The target is a DUF600 domain-containing protein from Pseudomonas.

Target sequence, whose residues are cited without a prefix: MTEDKIYQRLGQLLVDEAPESAMRVIVDVELSPEDDHCQLLFDYVDGKGERDWFSPSSGEVDRIVMNSLVALRKLHRAQNLTAGLPAWNACEIAMDIVGGKLEIDFRYDETLYLQTD

Starting antibody Fv, numbered sequentially along its heavy (H:) and light (L:) chains: VH: QVQLVQSGAEVKKPGASVKVSCKASGYTSTSYYINWVRQAPRQGLEWMGMIKFSSGRPRYAQKFKDRVTMTRDTSTSTVYMELSSLRSEDTAVYYCARLNLRTWSKNDKDYWGQGTLVTVSS VL: DIVMTQTPLSLSVTPGQPASISCRSSESVVAFFGSQKLYWYLHKPGQPPQLLIYLASNRASGVPDRFSGSGSGTDFTLKISRVEAEDVGVYYCMQSLKLPYTFGGGTKVEIK

Folding the sequences together gives this model.
């Protein structure tokens, strides 16, 4: 699946899941090193600019978001040709419901994976 | 090592507010959540919400949404939970906690504050 | 909200005897690659809650091997193979699959 198709799938999914009053949806993501677990927290911003959280309609939404992000991270790793570290381990997905634009802000937090006793 | 130290016990009248602090020490990351959990006398544990320390973004349980405010101070590594419009049923021990909810973490420990008793009586 | 239902409400156990606590969730707490977002806590008087079991079946560090967790999907069990006096307290299950995080109603364990 191409990167553009991944973005299109994520964007449509978030439009479909958005609360009726939402102008914008935000997903805060942390993805495991092995691509086998993620934390997903869903927020929306309404027409008054107020931000609150919501839960997706079913676990199927969580699955699609995670699989899309895993696919995207695999593409990014292949394009980068670097050591075996993940290209990123966290991101913020922002979907502008009105404008139809999806953006993802990727980051790498060193402490997310490496905390040991 | 991670340690959470809470502010001391408080006695409040109905209608007042209380602000409980939770100071974190012994860690280097700011990408963690502090959860607030309370227990009223003879009641179970109740999750009130959480705040991500790095962003200051709180998420509240619906029950408390209109009365609770969670904030943080990056300079002192401290989070705060403020509960307003207190009633007698808000009498409880309030805990802050860093919960280990990630499957990949090598640290399999939770970190809990010692608890803060808030008593609401006239 | 995911409702967590514990049974029994209380147990009175002779020291050295086994105990078993059930937790049922109103919907699956399994994440899509198999992680079971289910946790067991012991809350002793005067102490903060103590994590016993994470991800349904893994003992937290320092927890004696007489504690074990099992189950899947919506049905989970905490077993104590031999109850000791230090095990007195209230046991809670908790799910972290979806906000709000929710606890079971608790199971009080006492020594006869």
């Amino acid at each position: 699946m191409t990167e553009d198709k991944i973005y299109q799938r994520l964007g449509q999914l978030l439009v479909d899941e958005a609360p009726e009053s939402a102008m914008r949806v935000i997903v805060d993501v942390e993805l495991s090193p092995e691509d086998d677990h993620c934390q997903l927290l869903f927020d929306y911003v309404d027409g008054k600019g107020e931000r609150d959280w919501f839960s997706p309609s079913s676990g199927e939404v969580d699955r699609i978001v995670m699989n899309s992000l895993v696919a995207l991270r695999k593409l990014h790793r292949a394009q980068n040709l670097t050591a075996g570290l993940p290209a990123w381990n966290a991101c913020e997905i922002a979907m502008d419901i009105v404008g139809g634009k999806l953006e993802i802000d990727f980051r790498y937090d060193e402490t997310l994976y490496l905390q040991t006793d | 090592q991670v340690q959470l130290v809470q502010s001391g016990a408080e006695v409040k009248k109905p209608g007042a507010s209380v602000k409980v602090s939770c100071k974190a020490s012994g860690y280097t990351s700011t990408s963690y959540y502090i959860n607030w959990v309370r227990q009223a006398p003879r009641q179970g544990l109740e999750w009130m919400g959480m705040i991500k320390f790095s962003s200051g973004r709180p998420r509240y349980a619906q029950k408390f949404k209109d009365r609770v405010t969670m904030t943080r101070d990056t300079s002192t590594s401290t989070v705060y939970m403020e509960l307003s419009s207190l009633r007698s049923e808000d009498t409880a021990v309030y805990y802050c906690a860093r919960l280990n909810l990630r499957t990949w973490s090598k640290n399999d420990k939770d970190y809990w504050g010692q608890g803060t008793l808030v008593t609401v009586s006239s | 909200d995911i409702v967590m239902t514990q049974t029994p409400l209380s147990l009175s156990v002779t020291p050295g005897q086994p105990a078993s606590i059930s937790c049922r969730s109103s919907e699956s707490v399994v994440a899509f690659f198999g992680s079971q977002k289910l946790y067991w806590y012991l809350h002793k008087p005067g102490q903060p809650p103590q994590l016993l079991i994470y991800l349904a079946s893994n003992r937290a560090s320092g927890v004696p091997d007489r504690f074990s967790g099992s189950g899947s999907g919506t049905d989970f069990t905490l077993k104590i193979s031999r109850v000791e006096a230090e095990d007195v307290g209230v046991y809670y299950c908790m799910q972290s699959l979806k906000l709000p995080y929710t606890f079971g109603g608790g199971t009080k364990v006492e020594i006869k």

All structures and effects on binding here are computed estimates, and none has been tested by experiment.

The starting design is our first reference. Does asparagine in place of H:Arg59, with arginine in place of L:Lys37, make association with the target less stable? H:Arg59, in CDR-H2, forms a salt bridge with the target's Asp43 and lies against Leu41 and Trp53, while L:Lys37, in CDR-L1, touches His37.

Prediction: Yes, association becomes far less stable. The variant has no reliably modelled pose, and this step cannot divide the blame between its mutations.

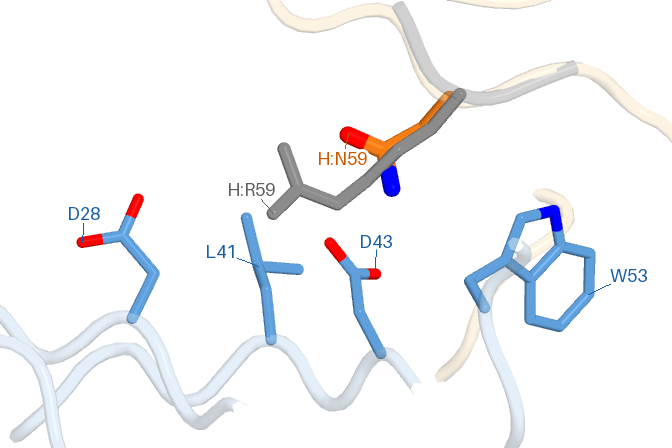
Asparagine (orange) in place of H:Arg59 (gray), overlaid on the reference pose, with target residues Asp28, Leu41, Asp43 and Trp53 in blue. In every panel, a dashed line is a polar contact in that particular model; the description keeps to bonds found in a majority of the models.

How does glutamine in place of H:Arg59, on its own, affect affinity? The same contacts with Leu41, Asp43 and Trp53 are in play.

Prediction: Affinity decreases sharply, again without a trustworthy pose. Glutamine is polar but shorter and neutral, so it probably cannot match arginine in both covering the hydrophobic residues and pairing with the aspartate.

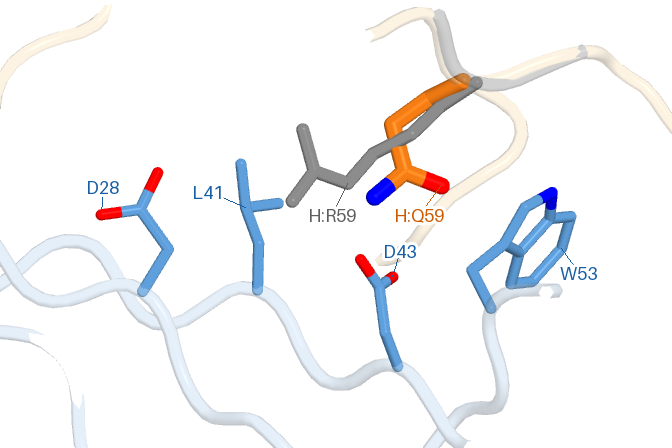
Glutamine in place of H:Arg59, overlaid on the reference pose near Leu41, Asp43 and Trp53.

Should we expect tyrosine in place of H:Ser31 and arginine in place of H:Asn107 to leave binding intact, or change it? The CDR-H1 serine hydrogen-bonds to Asp109, and the CDR-H3 asparagine grazes Gln115 and Asp117.

Prediction: They change it, for the worse. The larger side chains may crowd this target loop, but the pose is too uncertain to tell.

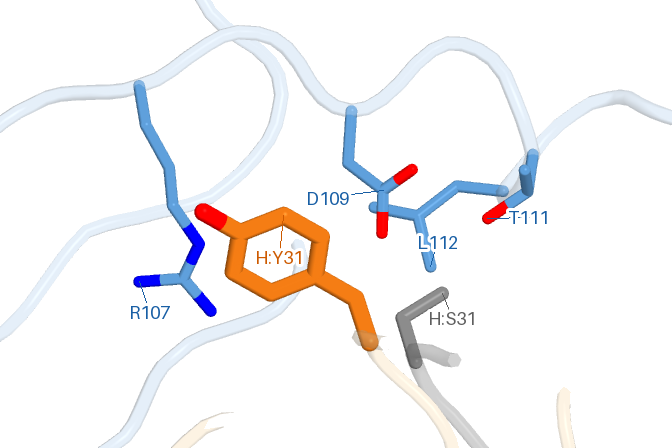
Tyrosine in place of H:Ser31, near Arg107, Asp109 and Thr111.

Does tyrosine in place of H:Arg57, with proline in place of L:Phe33, make association less stable? The CDR-H2 arginine pairs with Asp43 and rests against the like-charged Arg51. The CDR-L1 phenylalanine contacts Asp36 and Met66.

Prediction: No, association becomes far more stable, and this variant is now the reference. H:Tyr57 lies against Asp43 and Arg51, and L:Pro33 keeps the phenylalanine's partners. Elsewhere, H:Asn107 settles against Gln115, while L:Phe32 leaves Asp62 and L:Leu99 loses its backbone hydrogen bond to Ser55. Tyrosine may relieve repulsion from Arg51 and proline may stiffen its loop, but neither is tested alone.

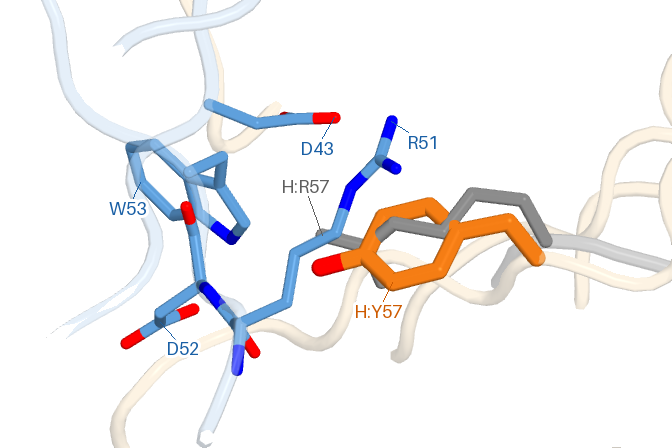
Tyrosine in place of H:Arg57, near Asp43, Arg51 and Trp53.

What does tyrosine in place of H:Thr103 do to affinity? In the reference, this CDR-H3 threonine sits against His37 and hydrogen-bonds to it.

Prediction: Affinity decreases. Tyrosine makes the same kinds of contact with His37, so the contacts do not explain the loss.

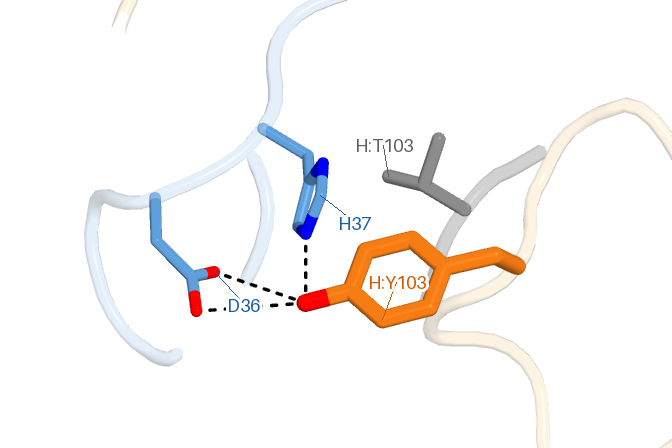
Tyrosine in place of H:Thr103, beside Asp36 and His37.

Will leucine in place of H:Tyr33 and threonine in place of H:Ser105 leave binding intact, or change it? The CDR-H1 tyrosine hydrogen-bonds to Asp28 and touches Leu41, both on target strands. The CDR-H3 serine has no consistent partner.

Prediction: They change it, much for the worse. H:Leu33 only brushes Gln39 and Leu41, as H:Thr105 does Leu112 and Gln115. H:Met50 loses Leu41 and L:Phe32 loses Met66, although contacts form elsewhere with Gln115 and Ser55. Removing the hydroxyl that reaches Asp28 is a plausible cause, but the threonine may contribute.

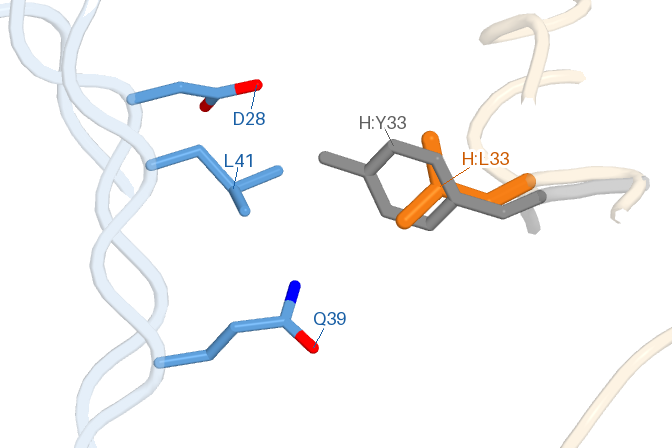
Leucine in place of H:Tyr33, near Asp28, Gln39 and Leu41.

Does proline in place of H:Thr103, with valine in place of L:Ser35 in CDR-L1, destabilize the complex? Both existing residues hydrogen-bond to His37, and the threonine also leans on it.

Prediction: No, the complex becomes more stable, and both mutations join the reference. Proline and valine each pack against His37 without those hydrogen bonds. Compact nonpolar neighbors may suit the histidine ring, and proline may also steady CDR-H3, but the credit belongs to the pair.

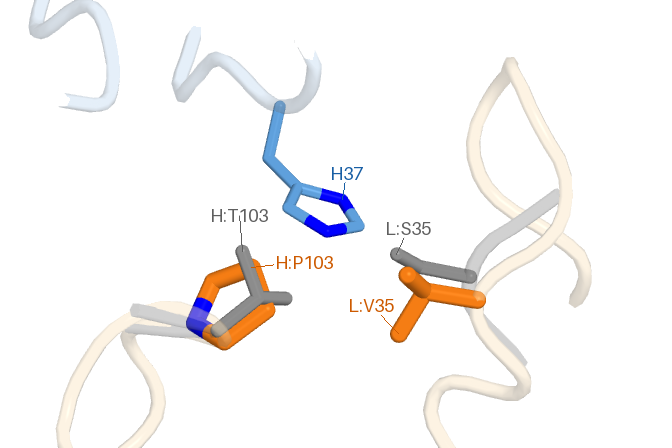
Proline in place of H:Thr103 and valine in place of L:Ser35, around His37.

How does affinity respond to phenylalanine in place of H:Tyr27 and glycine in place of H:Asn107? The CDR-H1 tyrosine touches Asp117, and the asparagine touches Gln115.

Prediction: There is no discernible effect, and the reference stands. H:Phe27 has no lasting target contact, H:Gly107 skims Asp117, and H:Tyr57 gains a hydrogen bond to Arg51. The old contacts probably count for little, unless the changes offset each other.

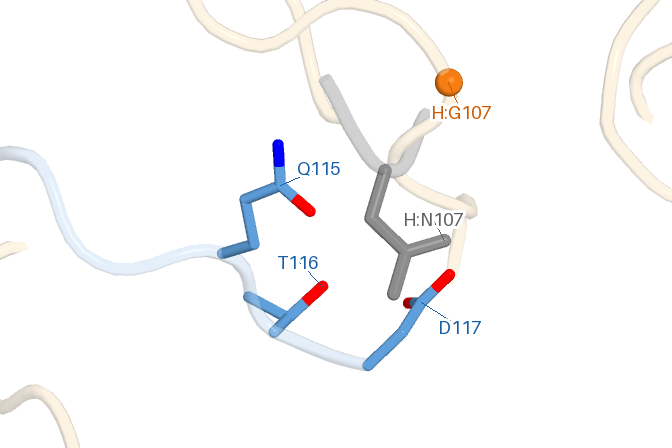
Glycine in place of H:Asn107, near Gln115, Thr116 and Asp117.

Should isoleucine in place of H:Arg59 leave binding intact, or change it? The arginine still covers Leu41 and Trp53 and pairs with Asp43, close to the positive Arg51.

Prediction: It changes it, much for the worse, and no dependable pose emerges. A short, branched hydrocarbon cannot form the salt bridge, which apparently matters more than any repulsion from Arg51.

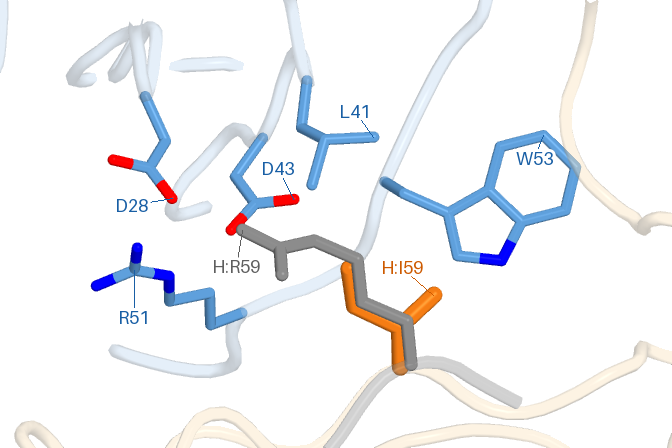
Isoleucine in place of H:Arg59, near Leu41, Asp43, Arg51 and Trp53.

Is association less stable with tryptophan in place of H:Arg59 and asparagine in place of H:Pro103? The arginine spans Leu41, Asp43 and Trp53, and the proline rests on His37.

Prediction: Yes, it is far less stable. H:Trp59 touches Leu41 and hydrogen-bonds to Asp43, but lacks the salt bridge and the Trp53 contact. H:Asn103 stays against His37, H:Tyr57 gains hydrogen bonds to Asp43 and Arg51, and L:Phe32 loses Asn67. Neutral hydrogen bonds seem a poor substitute for the charge pair, though losing proline may also cost something.

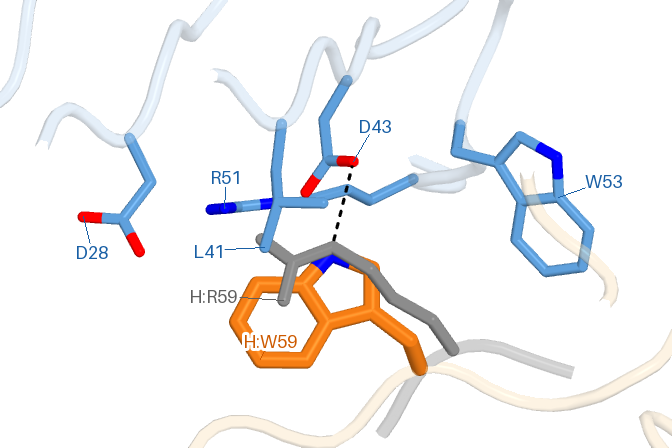
Tryptophan in place of H:Arg59, near Leu41, Asp43, Arg51 and Trp53.

What happens to affinity with threonine in place of H:Ser29 and leucine in place of H:Arg59? The CDR-H1 serine only just reaches Thr111, while the arginine engages Leu41, Asp43 and Trp53.

Prediction: Affinity falls steeply, with no pose reliable enough to inspect. Leucine is the likelier culprit, since glutamine and isoleucine at that position each produce a large predicted loss alone.

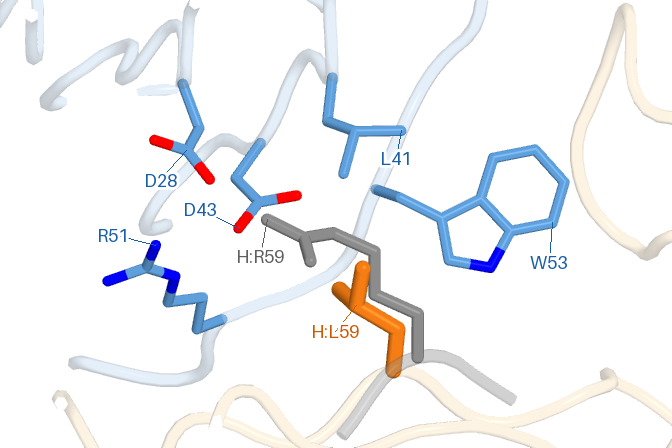
Leucine in place of H:Arg59, near Leu41, Asp43, Arg51 and Trp53.

Would you expect alanine in place of H:Arg102 and glycine in place of H:Lys109 to preserve binding, or change it? Both lie in CDR-H3, where the arginine forms a salt bridge with Glu30 and lies along Leu112. The lysine has no regular target contact.

Prediction: They change it, greatly for the worse. Neither new residue holds the target. H:Trp104 trades Cys38 for Leu31, L:Lys37 hydrogen-bonds to the Cys38 backbone, and H:Tyr57 leaves Asp43. Losing the arginine's charge and reach is the simplest explanation, although glycine could also loosen the loop.

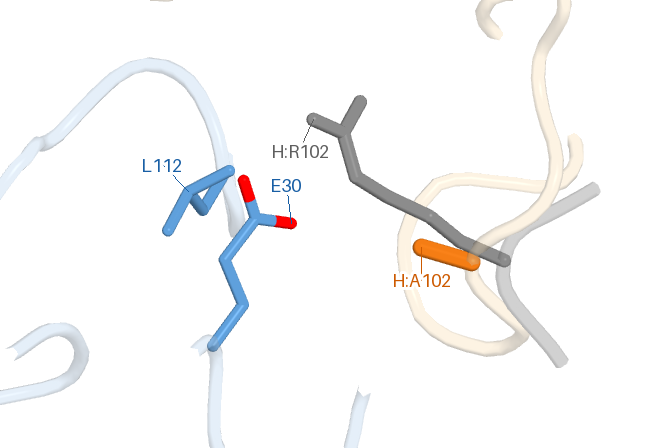
Alanine in place of H:Arg102, near Glu30 and Leu112.

Does lysine in place of H:Ser29 make association less stable? The serine makes only glancing contact with Thr111.

Prediction: No, association becomes more stable, and the lysine enters the reference. It lies against Leu114 and Asp117, hydrogen-bonding to the Leu114 backbone and, through its own backbone, to Asp117. H:Thr30 gains hydrogen bonds to Asp109 and Thr111, while H:Ser31 gives up its bond to Asp109 and H:Trp104 loses Cys38. The longer side chain probably helps fasten the target's C-terminal loop against CDR-H1.

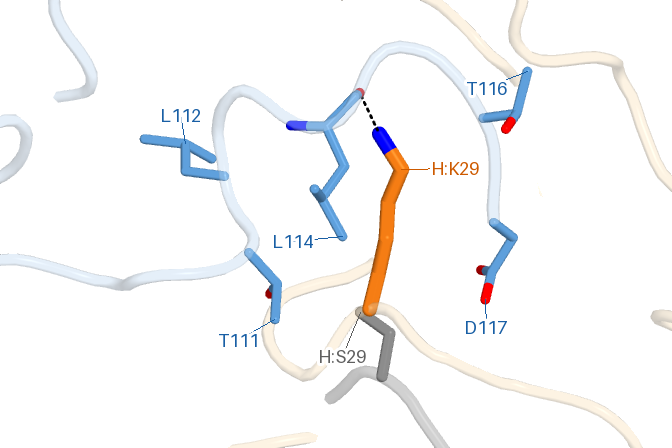
Lysine in place of H:Ser29, near Thr111, Leu114 and Asp117.

How do arginine in place of H:Pro103 and leucine in place of H:Asp108 affect affinity? The proline contacts His37. The aspartate, also in CDR-H3, shares a backbone-to-backbone hydrogen bond with Gln115, touches Thr116 and sits near the like-charged Asp117.

Prediction: Affinity decreases greatly. H:Arg103 exchanges His37 for a salt bridge with Asp36, and H:Leu108 makes no sustained contact. H:Ser31 regains Asp109, but H:Thr28 loses its backbone hydrogen bond to Asp117, and H:Lys29 its bonds to Leu114 and Asp117. The new charge pair seemingly cannot repay a looser hold on the target's tail, though the mutations' separate effects are unknown.

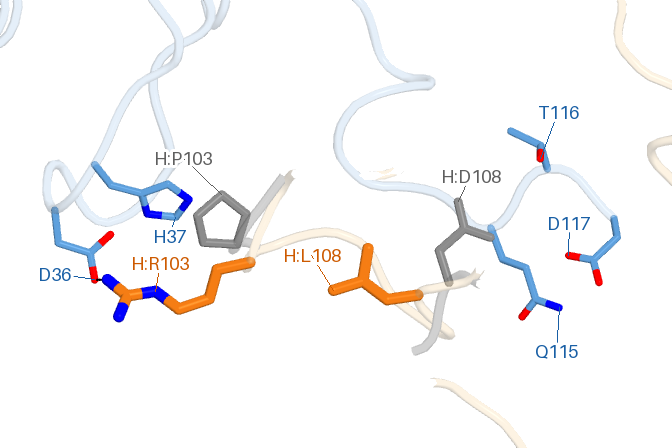
Arginine in place of H:Pro103 and leucine in place of H:Asp108, with Asp36, His37 and Gln115 to Asp117.

Should isoleucine in place of L:Val35 leave binding intact, or change it? The valine sits against His37.

Prediction: It changes it, for the worse. Isoleucine still touches His37, but H:Val2 loses contact with Asp117, and H:Thr28 its hydrogen bonds to that residue. The extra carbon may shift how the antibody sits, though the local contacts reveal no cause.

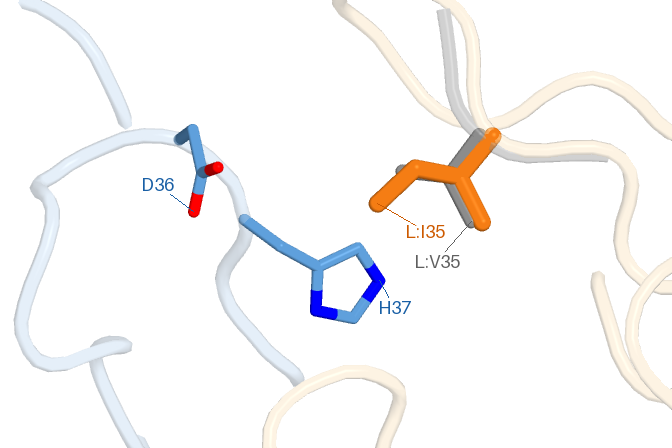
Isoleucine in place of L:Val35, beside Asp36 and His37.

Does tryptophan in place of L:Phe32 make the complex less stable? This CDR-L1 ring lies on a target helix, against Arg63, Met66 and Asn67.

Prediction: No, stability is about the same, and the reference keeps phenylalanine. Tryptophan retains Arg63 and Met66 but not Asn67, suggesting that this surface accepts either aromatic group.

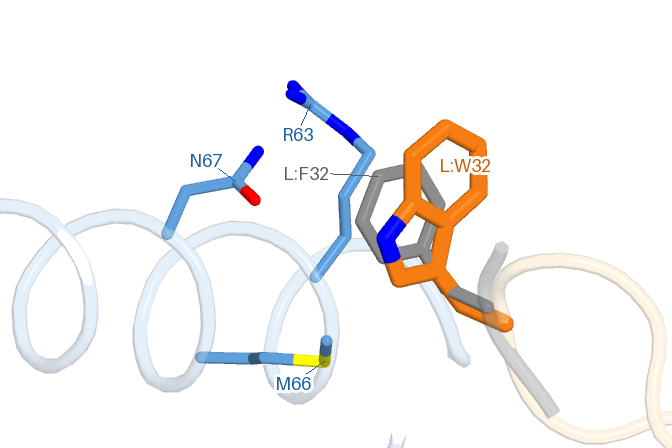
Tryptophan in place of L:Phe32, near Arg63, Met66 and Asn67.

What is the effect on affinity of arginine in place of H:Tyr27 and proline in place of H:Ser31? The tyrosine now only grazes Asp117, and the serine lightly touches Glu30 and Asp109.

Prediction: Affinity decreases. H:Arg27 scarcely reaches Asp117, while H:Pro31 rests on Asp109. H:Val2 loses Asp117, and the hydrogen bonds from the H:Thr28 backbone to Asp117 and from H:Lys29 to Leu114 disappear. Either mutation might disturb the shape of CDR-H1 that receives the tail.

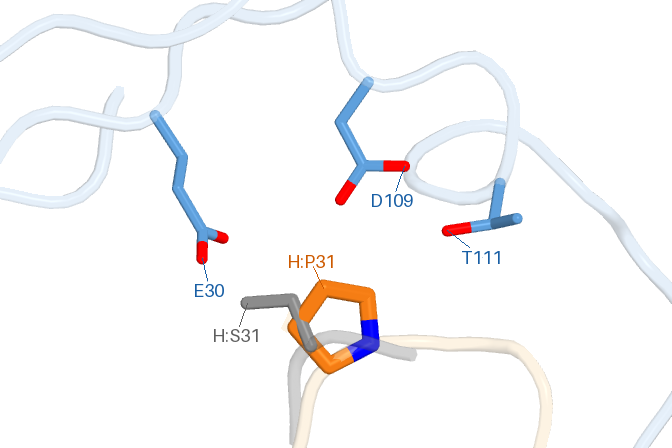
Proline in place of H:Ser31, near Glu30, Asp109 and Thr111.

The best design overall carries H:Lys29, H:Tyr57, H:Pro103, L:Pro33 and L:Val35, and is predicted to bind far better than the start.

Its sequence: VH: QVQLVQSGAEVKKPGASVKVSCKASGYTKTSYYINWVRQAPRQGLEWMGMIKFSSGYPRYAQKFKDRVTMTRDTSTSTVYMELSSLRSEDTAVYYCARLNLRPWSKNDKDYWGQGTLVTVSS VL: DIVMTQTPLSLSVTPGQPASISCRSSESVVAFPGVQKLYWYLHKPGQPPQLLIYLASNRASGVPDRFSGSGSGTDFTLKISRVEAEDVGVYYCMQSLKLPYTFGGGTKVEIK

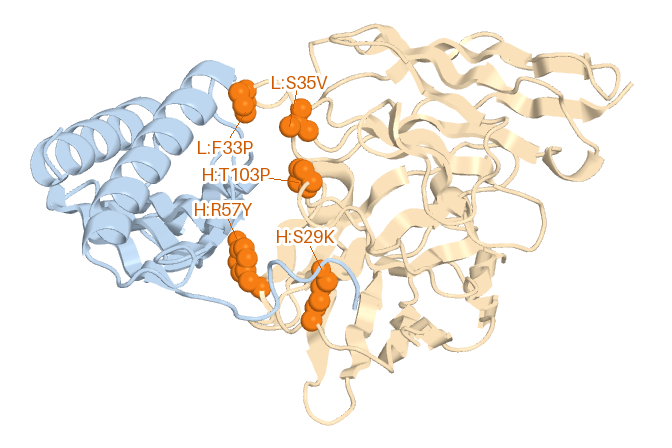
The whole final complex, with the target pale blue, the binder pale orange and side chains that differ from the start as orange spheres.

So what does this target want from a binder? Along its strands, the predictions favor arginines that combine a salt bridge with hydrophobic contact: H:Arg59 across Asp43, Leu41 and Trp53 and, on the evidence of a paired mutation, H:Arg102 at Glu30 and the loop residue Leu112. H:Tyr33 also seems worth keeping for its bond to Asp28. H:Trp104 makes broad modelled contact but is never varied.

The favored combinations put neutral H:Tyr57 beside Arg51, L:Pro33 against Asp36 and Met66, and compact, nonpolar H:Pro103 and L:Val35 around His37. The helix accepts L:Phe32 or a tryptophan there, and the tail favors the long, hydrogen-bonding H:Lys29, supported by H:Thr28, H:Thr30 and H:Asp108. The predictions argue against replacing H:Arg59, adding bulk beside His37, or disturbing the backbone hydrogen bonds that hold the tail.